# Single-residue edits to a minibinder against UPF0237 protein GX096_08260

The target was UPF0237 protein GX096_08260 from Eubacteriales, and the sequence used may represent one domain of it. The site considered here lay mainly on its β-strands, where small hydroxyl-bearing side chains were interspersed with hydrophobic ones, and extended to charged residues in helices and a loop.

Target sequence: MEKALVSVTGVDKPGIIAKVSTALFEMNINVLEISQTILDNYFTMLMIVDVSNVEAAFSDIAKRMDEVGKQLGEVVSIQRADIFDAMHRI

The binder was a helical miniprotein of 91 residues, which at the outset could not be placed on the target with confidence.

Starting binder sequence: SPVAALQEHYLDLLAAVALARDDPEKAERFFDVAREEAEDPGVRLLIDIVEFHYRQMPELVAAIGDAELERTRGEPPGPFRRRAEEIAAEQ

The two are predicted to dock like this:
């Protein structure tokens, strides 16, 4: 299983989770875990996702996630998470 | 869960960065020290992610850190906030 970490940070507003999750679904990326916190009017979220079944190059996935962030007015990134397999053993 | 633990570290890192927002050299030093002292690869990745967000939108990152500092007022500081306070006290 090939995993990645998605991070979302910015001003809280309706539809952040829905838009991010829809973009992931459209790329055939399954969401494994989510944690989010709202502080005052700010939104933060981390997701562990499964990128094993994507046809796109990872750089294209990262570009798409950045574009989603810009559309939302949020900072969105995705990074490979090979070290999360090591963390899971701990 | 692993992602919930990472989220707590993420918030603590944001709080730490907010303490150094007015001095980019302190923020840079904080990231260098945090990375050097972190033993867990997942924590090192979080430090890199927070630094990436800080470089992209420093005022937003600092504002979120301020909200976390306020939420946790009166509580013992987390490890990253504590380290940032120590660095601030050196100057």
């Amino acid at each position: 299983m090939e995993k990645a970490l998605v991070s979302v940070t910015g001003v809280d507003k309706p539809g952040i989770i829905a838009k991010v999750s829809t973009a992931l679904f459209e790329m055939n990326i399954n969401v494994l875990e989510i944690s989010q916190t709202i502080l005052d009017n700010y939104f933060t979220m981390l997701m562990i996702v499964d990128v094993s079944n994507v046809e796109a190059a990872f750089s294209d996935i990262a570009k798409r996630m950045d574009e989603v962030g810009k559309q939302l007015g949020e900072v969105v990134s995705i990074q490979r998470a090979d070290i999360f397999d090591a963390m899971h053993r701990i | 869960s692993p992602v919930a633990a990472l989220q707590e570290h993420y918030l603590d890192l944001l709080a730490a960065v907010a303490l150094a927002r007015d001095d980019p050299e302190k923020a840079e030093r904080f990231f260098d020290v945090a990375r050097e002292e972190a033993e867990d690869p997942g924590v090192r990745l979080l430090i890199d992610i927070v630094e990436f967000h800080y470089r992209q939108m420093p005022e937003l990152v600092a504002a979120i850190g301020d909200a976390e500092l306020e939420r946790t007022r009166g509580e013992p500081p987390g490890p990253f906030r504590r380290r940032a306070e120590e660095i601030a006290a050196e100057q």

All structures and binding effects described here were inferred by computation rather than measured. A script chose each edit and applied it to the best sequence so far, termed the working design, with which the result was then compared. Edited positions always belong to the binder.

## Design 1: Glu68→Tyr

The sequence containing Glu68→Tyr was predicted to bind the target about as tightly as the starting sequence. The edit replaced an acidic side chain in helix 4 with an aromatic one. Neither sequence adopted a reliable binding mode, so no contacts could be assigned, and the edit was not kept.

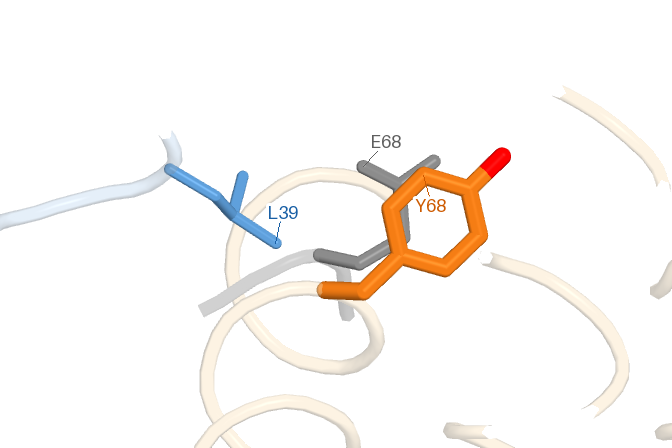
The Glu68→Tyr edit with target Leu39, showing the old side chain in gray, the new one in orange and the target residue in blue. The close-ups each come from a single predicted structure, whose polar contacts are dashed; some don't hold up in repeat predictions, and the text doesn't count them.

## Design 2: Gly42→Ser

The computed change in binding for Gly42→Ser was negligible. The glycine, in helix 3, had no assignable contacts, and the serine found no consistent partner on the target for its hydroxyl group. The starting sequence remained the working design.

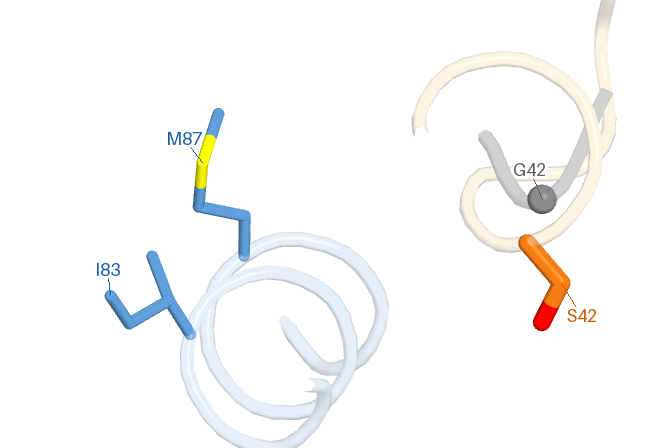
The Gly42→Ser edit with target Ile83 and Met87.

## Design 3: Leu11→Phe

For Leu11→Phe, the model expected binding to fall. The edit put a larger, more rigid hydrophobic side chain on helix 1. Placement was uncertain both before and after, so contacts could not explain the decline. Leucine was retained.

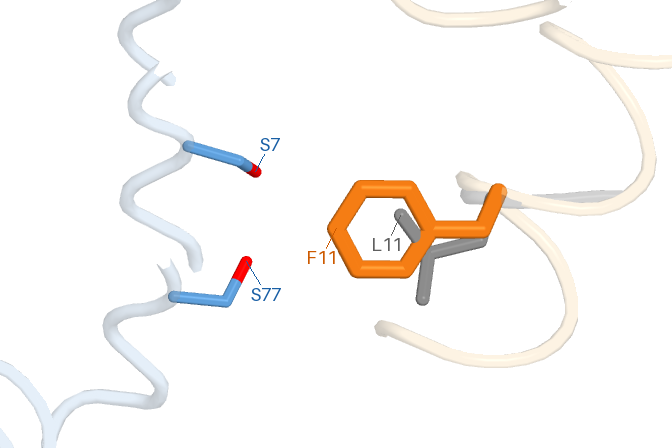
The Leu11→Phe edit with target Ser7 and Ser77, the old binder being superimposed on the new pose.

## Design 4: Gly42→Ala

Gly42→Ala, in helix 3 of the binder, had an essentially neutral influence on predicted binding. Like serine, alanine made no persistent contact with the target. Alanine generally stabilizes a helix relative to glycine, but no benefit was apparent here, and the edit was set aside.

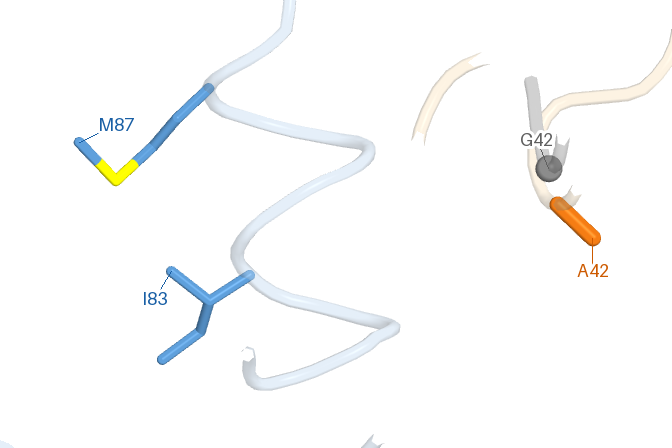
The Gly42→Ala edit with target Ile83 and Met87.

## Design 5: Gln56→Arg

The sequence containing Gln56→Arg was predicted to bind the target more tightly. With glutamine at this helix 3 position, the binder had lacked a well-defined placement. Arginine formed a salt bridge with target Asp66 and lay against target Val75, although it also came near the like charge of target Lys70.

The charge pairing and the packing of the long side chain probably outweighed that repulsion and helped to fix the binder's orientation. This sequence became the working design.

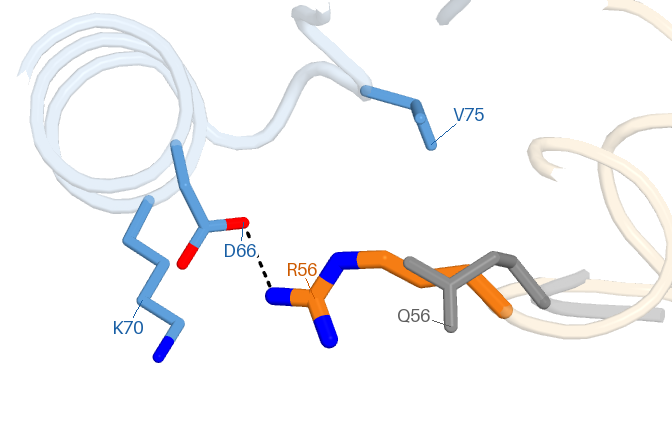
The Gln56→Arg edit with target Asp66, Lys70 and Val75.

## Design 6: Ala63→Tyr

The computed change in binding for Ala63→Tyr was a large decrease. The alanine, in helix 4, had rested against target Tyr42, whereas the edited binder could no longer be placed reliably. A methyl group presumably allowed the helix to approach the target's ring more closely than a bulky aromatic side chain could. Alanine was retained.

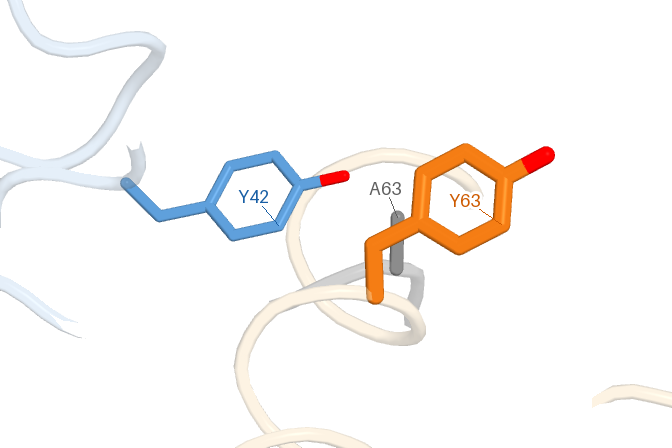
The Ala63→Tyr edit with target Tyr42.

## Design 7: Pro41→Ala

For Pro41→Ala, the model expected binding to hold. Both residues contacted target Ile83 from helix 3, suggesting that either small nonpolar side chain could serve. Binder Leu45 lost its contact with target Ala81 at no evident cost. The edit was not carried forward.

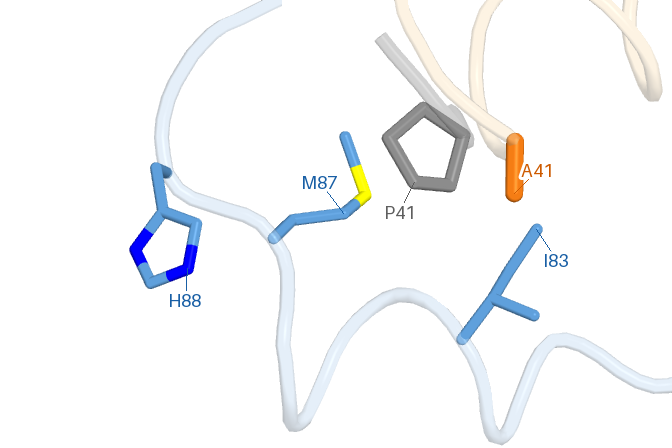
The Pro41→Ala edit with target Ile83, Met87 and His88.

## Design 8: Ala67→Gly

Ala67→Gly, within the binding region of helix 4, strongly disfavored binding in the model. The alanine had sat against target Leu39 and Tyr42, and with glycine the binding mode became uncertain. Removing the methyl group probably cost nonpolar contact, and the greater flexibility of glycine may also have weakened the helix. The edit was discarded.

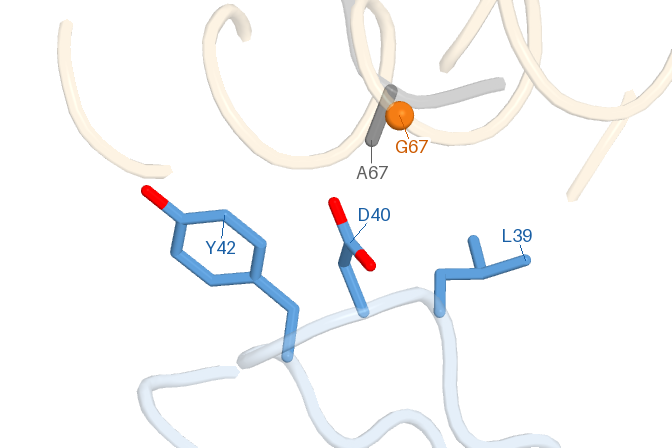
The Ala67→Gly edit with target Leu39, Asp40 and Tyr42.

## Design 9: Glu68→His

The sequence containing Glu68→His was predicted to bind the target more loosely. In the working design, the glutamate in helix 4 only grazed target Leu39, yet histidine left the binder without a dependable placement. A polar imidazole may be a poor partner for leucine, but so marginal a contact did not fully explain the result. The edit was not kept.

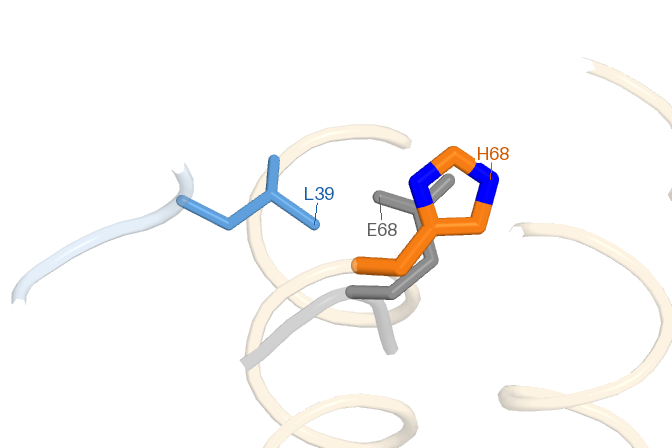
The Glu68→His edit with target Leu39.

## Design 10: Leu14→Gln

Leu14→Gln produced no appreciable change in computed binding. From helix 1, leucine had brushed target Thr44, and glutamine made similarly light contact with target Thr9 and Thr44.

Elsewhere, binder Tyr10 exchanged packing for a hydrogen bond with target Thr9, while binder Leu60 and Ile64 gained contact with target Thr9 and Thr44, respectively. Binder Phe52 lost contact with target Ser77, and binder His53 lost its hydrogen bond to target Ser7. These shifts may have offset one another, and the working design was unchanged.

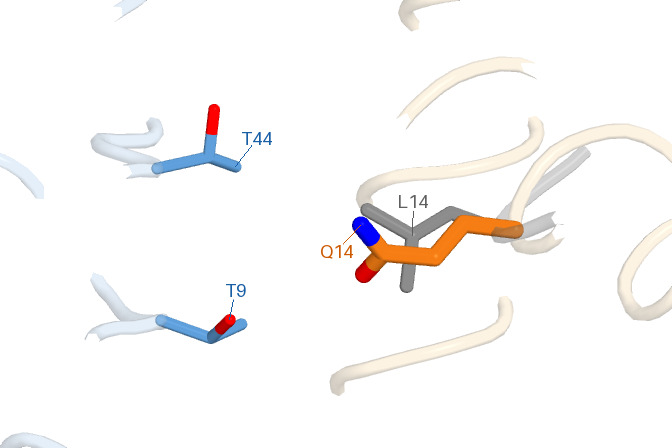
The Leu14→Gln edit with target Thr9 and Thr44.

## Design 11: Glu68→Tyr

For Glu68→Tyr, now made in a binder carrying Arg56, the model expected binding to rise. Where glutamate had scarcely reached target Leu39, tyrosine packed against it. Binder Arg71 gained a salt bridge with target Asp40, and binder Tyr10 switched from packing to hydrogen bonding with target Thr9. Binder His53 lost its packing against target Ser7 and its hydrogen bond to target Thr9.

The tyrosine ring plausibly offered the leucine more nonpolar surface than glutamate or histidine did. Because the same edit had been neutral in design 1, its benefit may have required a binder already oriented by Arg56. The sequence with Gln56→Arg + Glu68→Tyr became the working design.

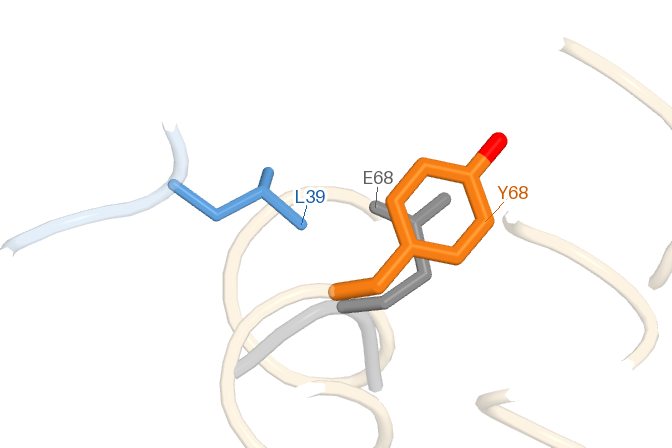
The Glu68→Tyr edit with target Leu39.

## Design 12: Val3→His

Val3→His, within the binding region of helix 1, disfavored modelled binding. Valine had made a backbone hydrogen bond with target Glu33 and nestled among target Glu33, Ile34, Ser35, Leu46 and Ile48. Histidine hydrogen-bonded to target Glu33 but packed only against that residue and Ile48, and the salt bridge from binder Arg71 to target Asp40 disappeared. The flat, polar ring appeared to fit this largely hydrophobic patch less well, and valine was retained.

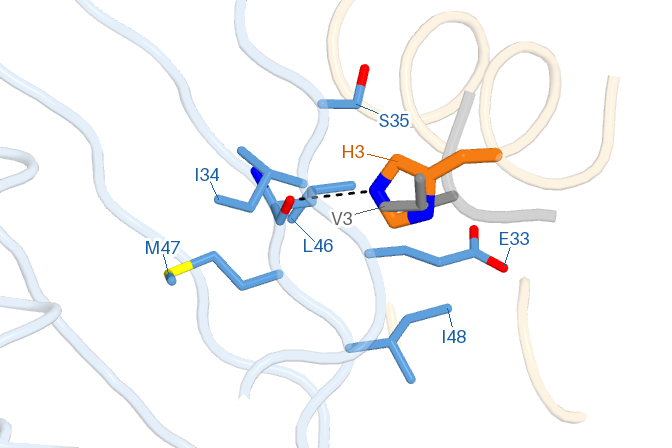
The Val3→His edit with target Glu33, Ile34, Ser35, Leu46, Met47 and Ile48.

## Design 13: Ile64→Lys

The sequence containing Ile64→Lys was predicted to bind the target far more loosely. The isoleucine, in helix 4, had contacted target Thr9 and Tyr42, and no reliable complex was obtained with lysine. The edit probably introduced a charge where it would be partly buried without an acidic partner. It was discarded.

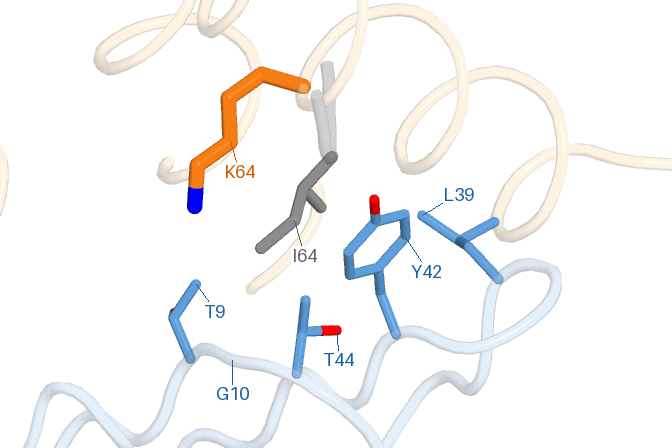
The Ile64→Lys edit with target Thr9, Gly10, Leu39, Tyr42 and Thr44, the variant being superimposed on the earlier design's pose.

## Design 14: Val3→Asn

The computed change in binding for Val3→Asn was a large decrease. Valine had seated the start of helix 1 against target Ile34, Leu46, Ile48 and their neighbors, whereas asparagine left the binder's position unresolved. Since asparagine is close to valine in size, this result and that for histidine together pointed to a need for nonpolar character. Valine again stayed.

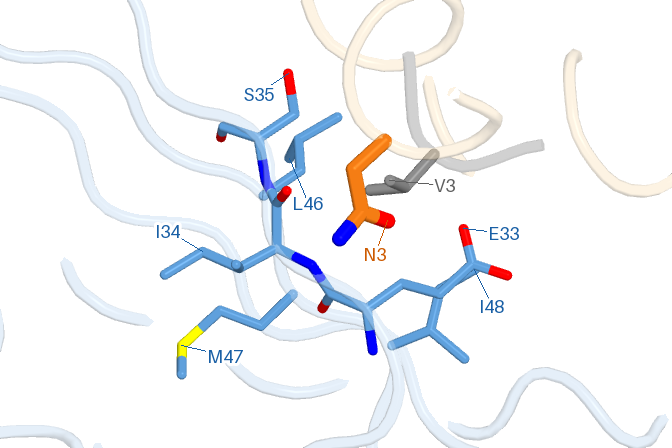
The Val3→Asn edit with target Glu33, Ile34, Ser35, Leu46, Met47 and Ile48, the variant being superimposed on the earlier design's pose.

## Design 15: Ala67→Leu

For Ala67→Leu, the model expected binding to fall. In the current working design, this helix 4 alanine only skimmed target Leu39, Asp40 and Tyr42, and leucine packed against each. Binder Leu60 and Ile64 also gained contact with target Thr9 and Thr44, respectively, but binder Arg71 lost its salt bridge with target Asp40.

Additional contact therefore did not ensure a better prediction, possibly because the larger side chain crowded the acidic loop residue. Together with the glycine result, this suggested that a methyl group was close to the preferred size. Alanine was retained.

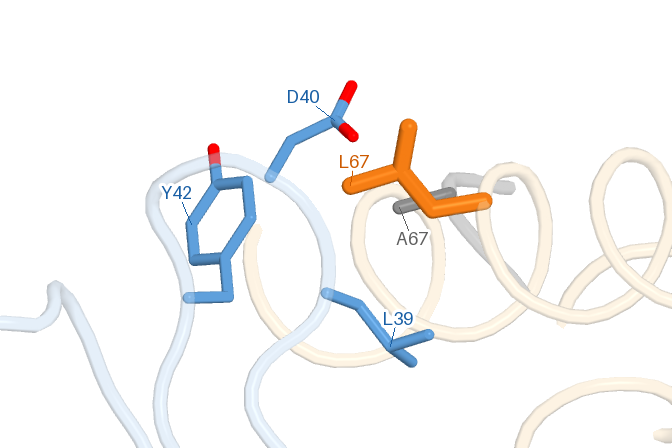
The Ala67→Leu edit with target Leu39, Asp40 and Tyr42.

## Design 16: Tyr10→Phe

Tyr10→Phe, within the binding region of helix 1, strongly favored predicted binding. Tyrosine had hydrogen-bonded to target Thr9 and lain against target Leu46; phenylalanine packed against both. Binder Gln7 gained a hydrogen bond to the backbone of target Leu46, and binder Phe52 and His53 gained packing against target Val75 and Ser7, respectively. The contact between binder Leu46 and target Leu46 was lost, as was the salt bridge from binder Arg71 to target Asp40.

A hydroxyl group must shed water to enter an interface, and its hydrogen bond may not have repaid that cost. Its removal may also have let neighboring side chains settle closer to the target's strands. The edit was kept.

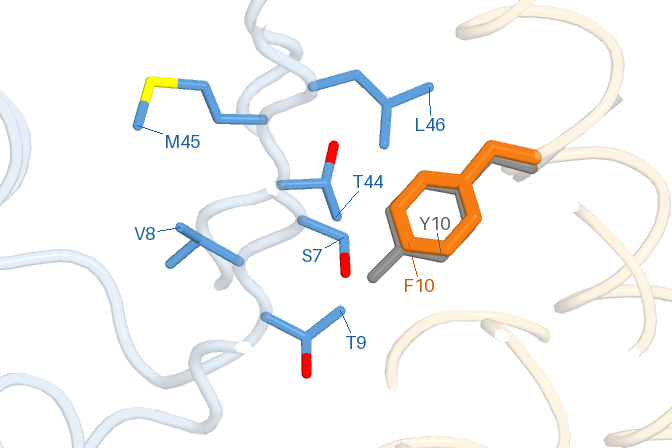
The Tyr10→Phe edit with target Ser7, Val8, Thr9, Thr44, Met45 and Leu46.

## Tyr10→Phe + Gln56→Arg + Glu68→Tyr

The best design overall carried Tyr10→Phe + Gln56→Arg + Glu68→Tyr. It was predicted to bind far better than the starting sequence, and its interface was modelled with confidence.

Final binder sequence: SPVAALQEHFLDLLAAVALARDDPEKAERFFDVAREEAEDPGVRLLIDIVEFHYRRMPELVAAIGDAYLERTRGEPPGPFRRRAEEIAAEQ

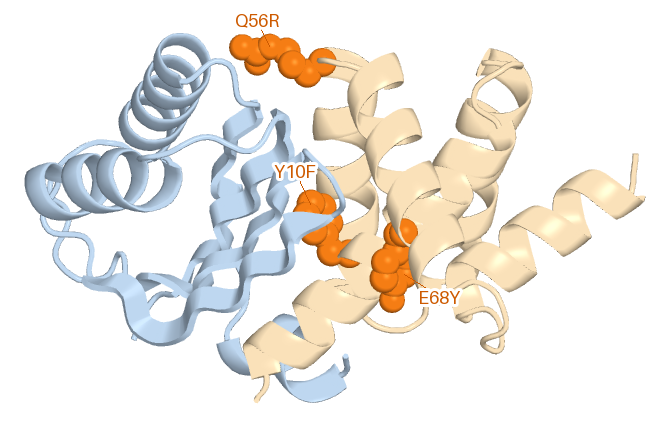
The whole final complex, with the target in pale blue, the binder in pale orange and the side chains that differ from the start as orange spheres.

## Features favored by the predictions

The predictions favored a mostly nonpolar surface, supplied by binder helices 1, 3 and 4, laid across the target's strands. On helix 1, they preferred compact, hydrophobic Val3 against target Ile34, Leu46 and Ile48, and an aromatic ring without a hydroxyl at position 10, over target Thr9 and Leu46. Binder Leu11 contacted target Thr37 and Thr44, and binder Gln7, which was never edited, hydrogen-bonded to both.

On helix 3, they favored a long, positively charged side chain at position 56, within reach of target Asp66. Binder Leu45, Ile49 and Phe52 added packing, and binder His53 hydrogen-bonded to target Ser7 and Thr9, although no alternatives were tested at these positions. On helix 4, the preference was for alanine at positions 63 and 67 and hydrophobic Ile64 near target Tyr42, with tyrosine at position 68 against target Leu39. The salt bridge to target Asp40 appeared dispensable, since the best design lacked it.

The predictions argued against polar residues at binder position 3, a positive charge at 64, bulk at 63 or 67, and glycine at 67. Histidine at 68 was also disfavored, as was phenylalanine at 11, although the latter was tested only before the binder had a defined placement. Overall, they favored side chains matched to the site in size and polarity over those that merely added contacts.